Fitting a minibinder to a DUF1566 protein

One tyrosine stands apart at this site on a DUF1566 domain-containing protein from Colwelliaceae: it sits in a helix, while the rest of the site is strands and loops. Every structure and binding change here comes from a computational model, with nothing measured.

The target: MKFNSTLISVALAGSTFAFSAIAQVETIRGVGSTTQHCVYNVKGTADNQRFNISDDGQSVLDNKTGLTWARCDLGQAWSDEQGRCLGEQEEVNWLDAHKSAQSYTAGGHNDWRVPNIKELYSLVEERCAGPAMNTQVFPSTFYADIYFSSTINNLKATGDSAYAFFSRLGQIQSVSKDDLLKVKYVRD

The 63-residue starting binder: MIYLTEEEEKELKSLLEAFLYAVENGYPIRKGQIEILKTYKKMVKNKKYKKLIEKILEEAEKQ

Predicted starting complex, target first:
């Protein structure tokens, strides 16, 4: 009586399955009371690898544009001890945004300036809202903060308007120069 | 299917109002933001918010 032998192959494979738990939307608790919403199924445009945070935490090099940003907003200072920007964001009119740059010395630099609207817009994170920005790199940006640019609205004959960056959805809108808005400084 | 809680829907409301303002005034909605809206459309129980998301998505498509 012949028994058929069955080949039993046992492969001990050290298989690492990459867990790809792609949540359609991730929620990130922001500073204050609001939630940032980001998707993972769209390529990010402002991920952490794009930016180099300085050793003192005070500035951020953007490797895509070559620009250096102050990590915190006008009125604040980075605290390594607390791992966040301390102080309240100042809200200033357009003229005072430019004047305050002259005394701004974050990271020991003295060449800070108000960004133009294209520079601000370059910070947009395409996959996020509330804000449409990287909040790990720029922890000051509150869910709907509005930032002055140096770009004036030349389409208005009065000359009383400038473009601002509306961070909630990452949009450009015209505002009055007399509005009190936040400022994120940049340098070359 | 996973649904948002009532508290989560309430937090979403202000974001939906911002999206509605954007599409009504011709401001672009980003590809990732469209995906946020499509995802939340499936997750909201409140018919009012679901219809609002549908309106935003419809207006965004016209642009």
């Amino acid at each position: 009586m012949k028994f058929n032998s069955t080949l039993i192959s046992v492969a001990l494979a050290g298989s690492t399955f990459a867990f790809s738990a792609i949540a359609q939307v991730e929620t990130i608790r922001g500073v204050g009371s609001t939630t940032q919403h980001c998707v993972y199924n769209v390529k990010g445009t402002a991920d952490n690898q794009r930016f180099n945070i300085s050793d003192d935490g005070q500035s951020v090099l953007d490797n895509k544009t070559g620009l250096t940003w102050a990590r915190c907003d006008l009125g604040q200072a980075w605290s390594d001890e607390q791992g966040r920007c301390l102080g309240e964001q100042e809200e200033v009119n357009w003229l005072d945004a430019h004047k305050s740059a002259q005394s701004y010395t974050a990271g020991g630099h003295n060449d800070w300036r108000v960004p133009n609207i294209k520079e601000l817009y370059s910070l947009v994170e395409e996959r996020c809202a509330g804000p449409a920005m990287n909040t790990q790199v720029f922890p000051s940006t509150f869910y709907a903060d509005i930032y002055f640019s140096s770009t004036i609205n030349n389409l208005k004959a009065t000359g009383d308007s400038a473009y601002a960056f509306f961070s909630r959805l990452g949009q450009i809108q015209s505002v009055s120069k007399d509005d009190l808005l936040k400022v994120k400084y940049v340098r070359d | 299917m996973i649904y948002l809680t009532e508290e989560e829907e309430k937090e979403l409301k202000s974001l939906l109002e911002a999206f509605l303002y954007a599409v009504e005034n011709g401001y672009p909605i980003r590809k990732g933001q469209i995906e946020i809206l499509k995802t939340y459309k499936k997750m909201v129980k409140n018919k009012k918010y679901k219809k609002l998301i549908e309106k935003i998505l419809e207006e965004a498509e016209k642009q």

Residues are numbered along each chain. The binder meets the target with its first two helices and the loop between them. Each round mutates the working design, the best so far.

Round 1 tries F19W/A22H/P28Q. In the first helix, F19 rests on target L169 and A22 grazes target L169 and Q171, while the loop's P28 makes a backbone hydrogen bond to that glutamine. The variant ranks far lower. W19 adds target A129 and H22 bonds to Q171, but Q28 and binder Y27 lose their contacts. The bulkier side chains may displace the loop, though no single mutation can be blamed.

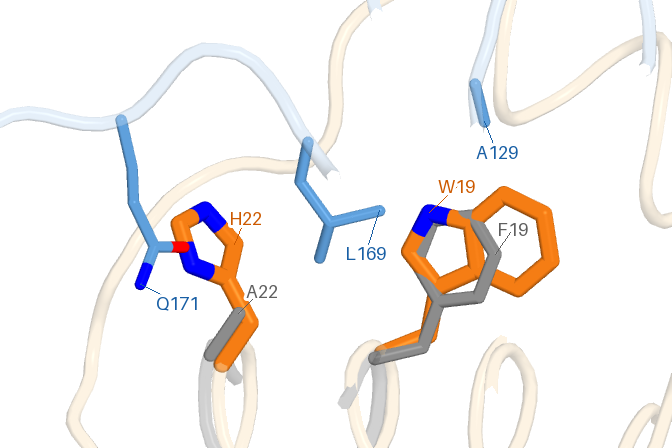
F19W and A22H beside target A129, L169 and Q171, with old side chains gray, new ones orange and target residues blue. These views use one predicted model apiece and draw its polar contacts as dashes; a bond that most other predictions lack is treated as absent in the text.

Round 2, E59I, changes a third-helix residue with no steady target contact. The score holds level. Isoleucine makes no contact either.

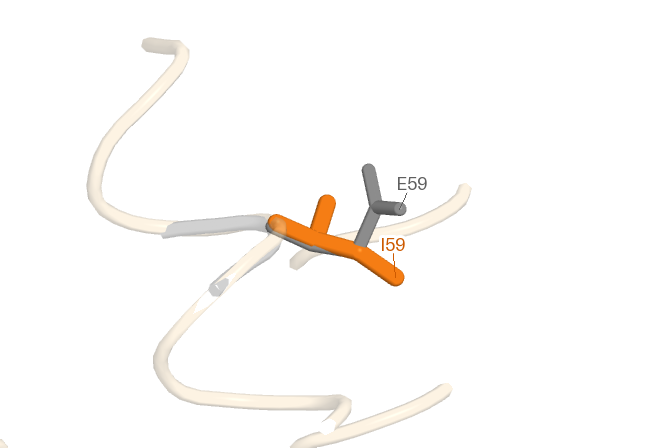
E59I, with no target residue close enough to draw.

Round 3, E11A, removes the first helix's salt bridge to target R29. Predicted affinity barely moves. Alanine sits against target G32, and the bridge appears dispensable.

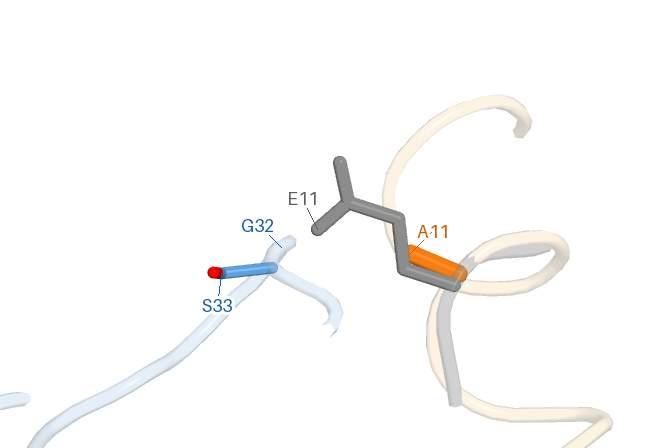
E11A with target G32 and S33.

Round 4 is L15A/E35D/I36V. L15 leans on target H37. In the second helix, E35 touches target V39 and V42 and hydrogen-bonds to N41, while I36 fits against target H37, V39 and C128. The variant is far less likely to bind, by the model, which cannot place it confidently. Shortening both hydrophobic side chains around H37 may hollow out the interface.

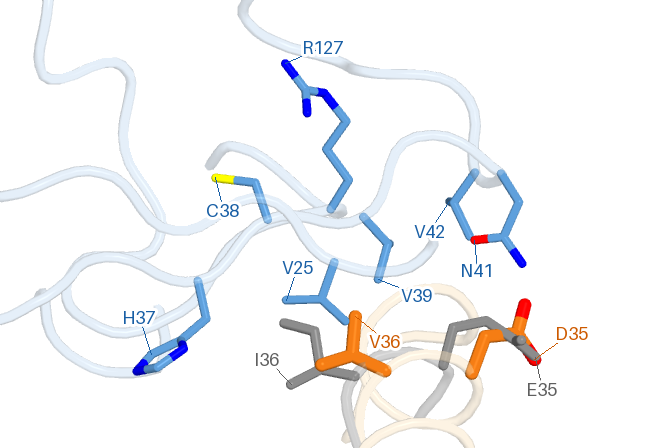
I36V and E35D on the earlier pose, near target H37, V39, N41 and V42.

Round 5 combines Y21R/E35D/T39V. Y21 has no steady contact, E35 bonds to target N41, and T39 touches target V25. The ranking is about the same. R21 nears the like-charged target R168, D35 only brushes target V39, and the new valine meets target A23 and V25. E35D is tolerated here, which points suspicion in round 4 toward L15A or I36V.

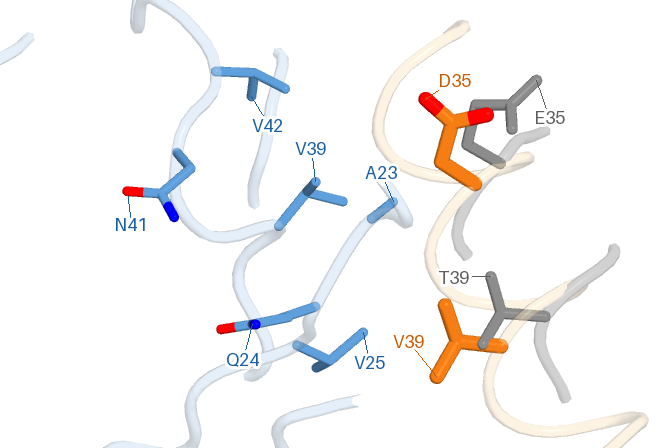
T39V and E35D near target A23, V25, V39 and N41.

Round 6 makes R30F in the loop. The arginine lies against target Y121, V124 and E126, forms a salt bridge with E126, and hydrogen-bonds to Y121 and the backbone of L169 and G170. Predicted affinity rises, and this becomes the working design. Phenylalanine gives up those polar bonds and nestles against Y121, V124, E126 and G170. Burying a charge is costly, so a neutral side chain may suit this partly hydrophobic spot better.

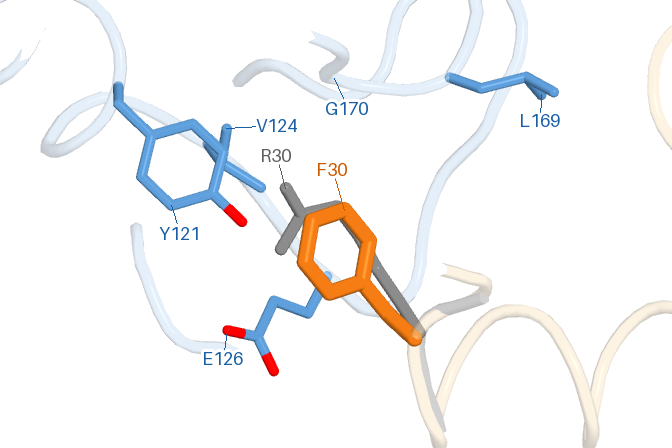
R30F among target Y121, V124, E126, L169 and G170.

Round 7, L4I, alters an N-terminal residue with no lasting target contact. The result is a tie. I4 stays unengaged, although binder I36 picks up target C38.

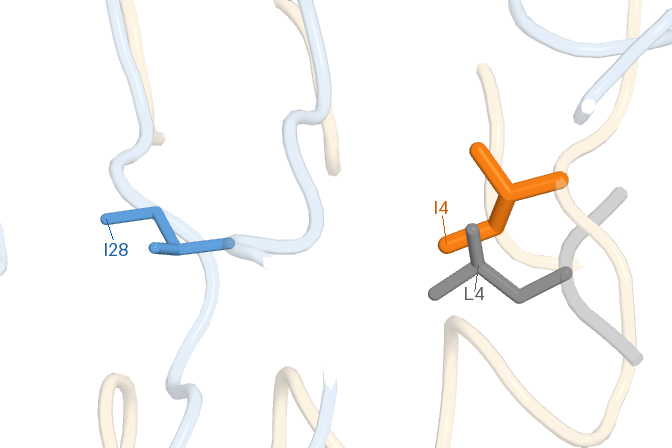
L4I with target I28.

Round 8 brings L15Q/F30I/G32A. L15 covers target H37, F30 sits by target Y121, and binder G32, in the second helix, skims target V39, V42, E126 and R127. This scores far below the working design, with no reliable pose. A polar residue at 15, a reshaped side chain at 30 or crowding at 32 could each be responsible.

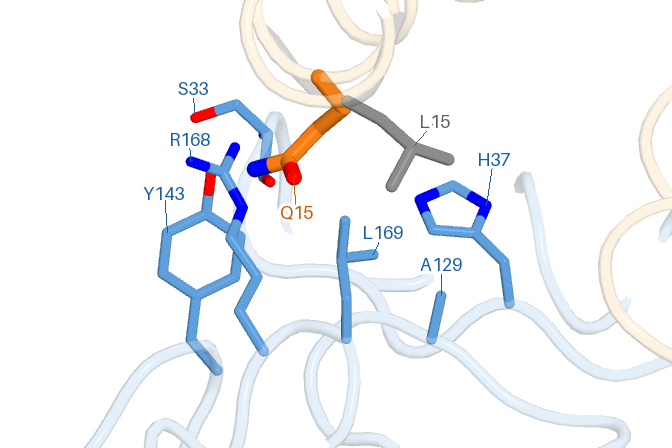
L15Q on the earlier pose, near target H37, A129, R168 and L169.

Round 9 is Q33E. This second-helix glutamine hydrogen-bonds to the backbone of target C128 and L169, and its own backbone pairs with that of target E126. Predicted affinity falls sharply, and no confident pose emerges. Glutamate has nearly the same shape but lacks the amide that donates hydrogen bonds, so it probably leaves a negative charge facing backbone oxygens.

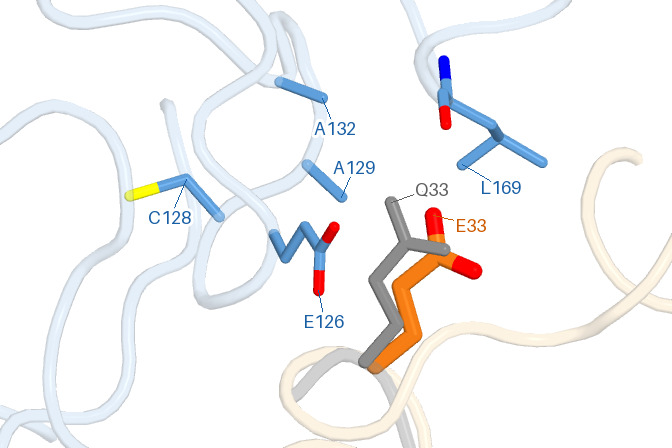
Q33E on the earlier pose, near target E126, C128 and L169.

Round 10, Y27S, removes a loop ring lying on target Q171 and Q173. The score is essentially unchanged. Serine hardly reaches Q171, suggesting that the ring contributes little.

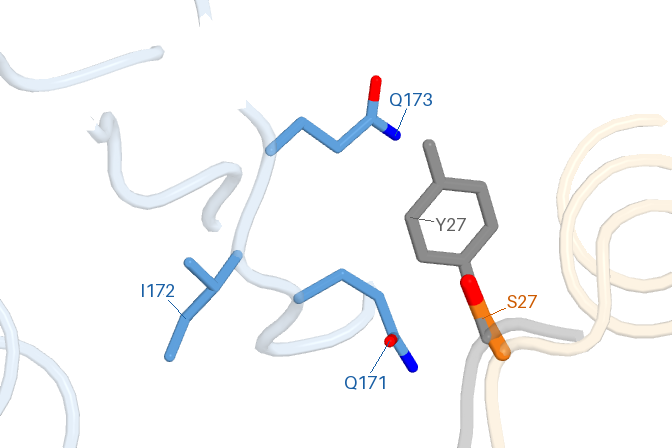
Y27S beside target Q171, I172 and Q173.

Round 11 tests S14Q/F30H/Y40E. In the current pose, S14 in the first helix hydrogen-bonds to target Y143 and R168, and F30 adjoins target Y121. Y40, in the second helix, touches target I28 and H37 and bonds to the latter. The variant is far inferior by the score. H30 keeps most of its contacts and adds backbone bonds, but Q14 barely meets R168, and E40 retains only the H37 hydrogen bond. The losses at 14 and 40 are plausible causes, though neither is isolated.

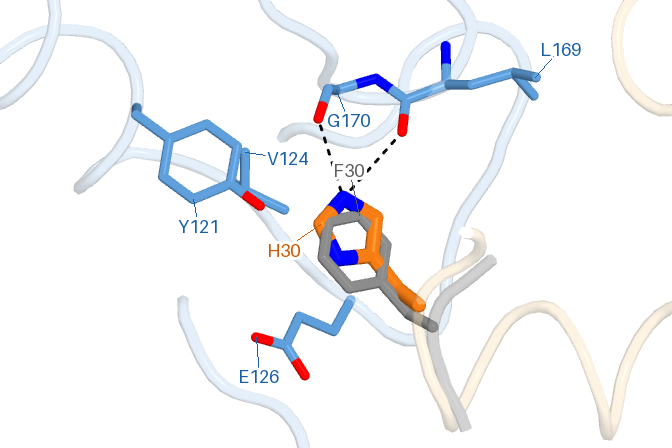
F30H among target Y121, V124, E126, L169 and G170.

Round 12 tries Y27F/T39Q/E59I. Y27 lies on target Q171 and Q173, T39 now just grazes target V39, and E59 is free. The variant ranks alongside the working design. F27 keeps the ring's contacts, Q39 only skims target V39 and N41, and I59 touches nothing on the target.

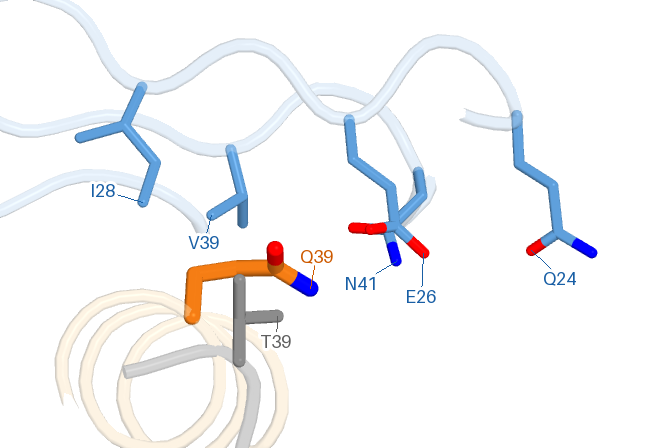
T39Q near target Q24, V39 and N41.

Round 13, F30T, replaces the ring set against target Y121, V124, E126 and G170. Predicted affinity stays about level, and F30 is kept. Threonine touches only E126 and bonds to its backbone, while binder E11 and P28 regain their bonds to target R29 and Q171. A ring is evidently optional, so round 6 may owe more to losing arginine.

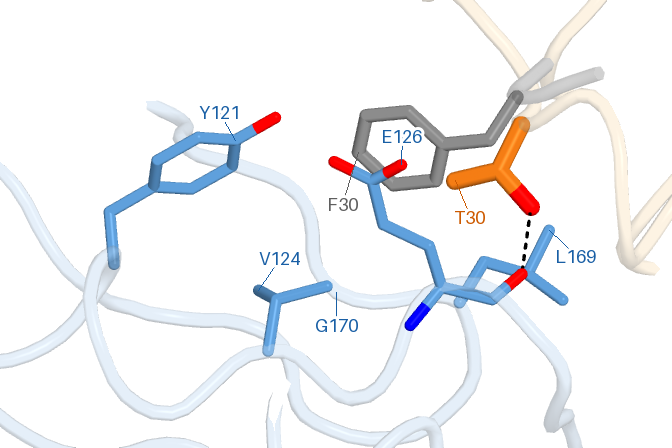
F30T near target Y121, V124 and E126.

Round 14, E8M, changes a first-helix residue without a steady partner on the target. The model sees little difference. Methionine finds no partner either.

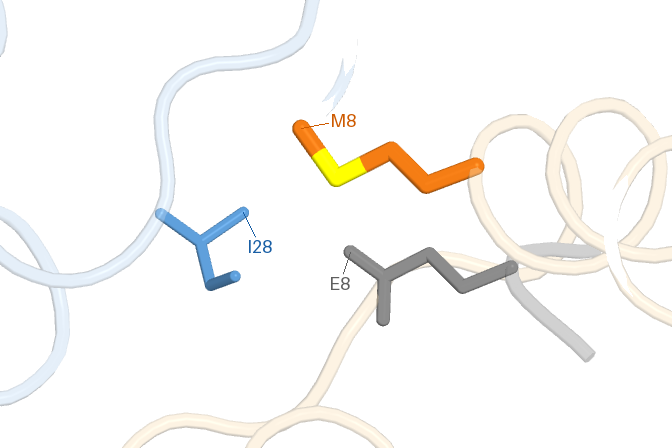
E8M with target I28.

Round 15 makes P28G/T39I/M43Q. P28 now lacks a steady contact, while in the second helix T39 grazes target V39 and M43 grazes target I28. The variant scores above the working design and replaces it. I39 packs against target A23, Q24 and V25, and binder I36 also reaches V25, while G28 and Q43 make only glancing contacts. Isoleucine may cover this patch better than the valine or glutamine tried earlier, but the credit belongs to the set.

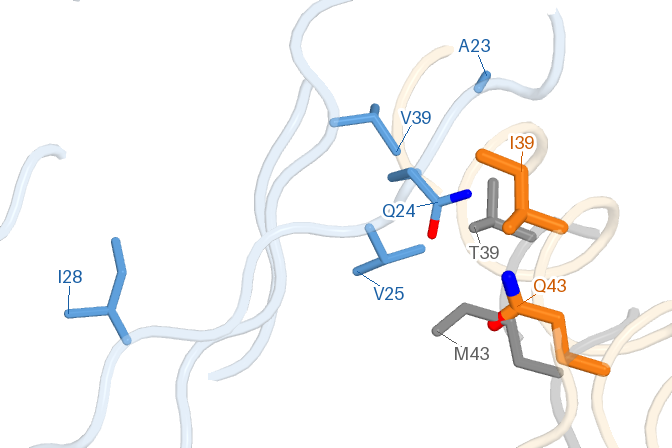
T39I and M43Q near target A23, Q24, V25 and I28.

Round 16 is I2V/L12A/L16I. Near the N-terminus, I2 brushes target Q24, and in the first helix L12 brushes target H37 and L16 has no steady contact. The ranking hardly shifts. A12 still skims H37 and the other two stay clear, consistent with peripheral roles.

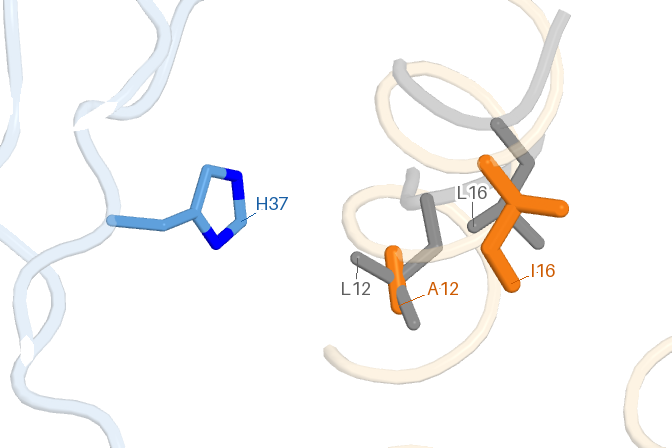
L12A and L16I with target H37.

The best design comes from round 15 and carries P28G/R30F/T39I/M43Q. It ranks higher than the start, with a confidently predicted interface.

Its sequence: MIYLTEEEEKELKSLLEAFLYAVENGYGIFKGQIEILKIYKKQVKNKKYKKLIEKILEEAEKQ

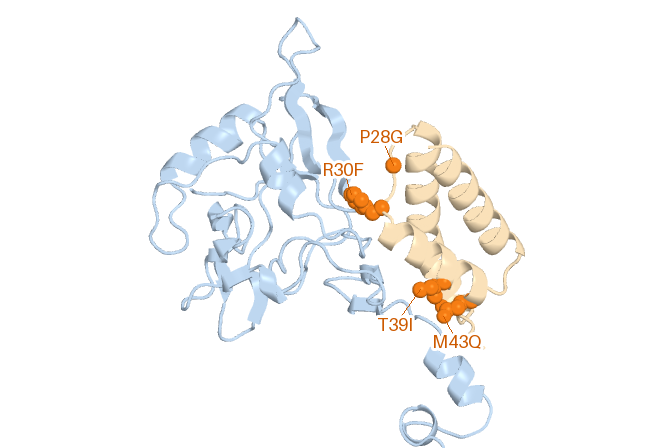
The final complex, target pale blue and binder pale orange, with side chains that differ from the start as orange spheres.

The predictions most clearly favor glutamine at binder position 33, bonding to the backbone of target C128 and L169; avoid glutamate there. At 30, near target Y121 and V124, they prefer phenylalanine to arginine, and threonine does about as well as phenylalanine.

On the less direct evidence of combined mutations, they favor large hydrophobic or aromatic side chains at 15, 36 and 40 around target H37, isoleucine at 39 against target V25, and serine at 14 by target R168. Be wary of shrinking those hydrophobic residues, making them polar or adding bulk at 19 and 22 beside target L169. The salt bridge at 11, the ring at 27 and positions off the interface appear to matter little.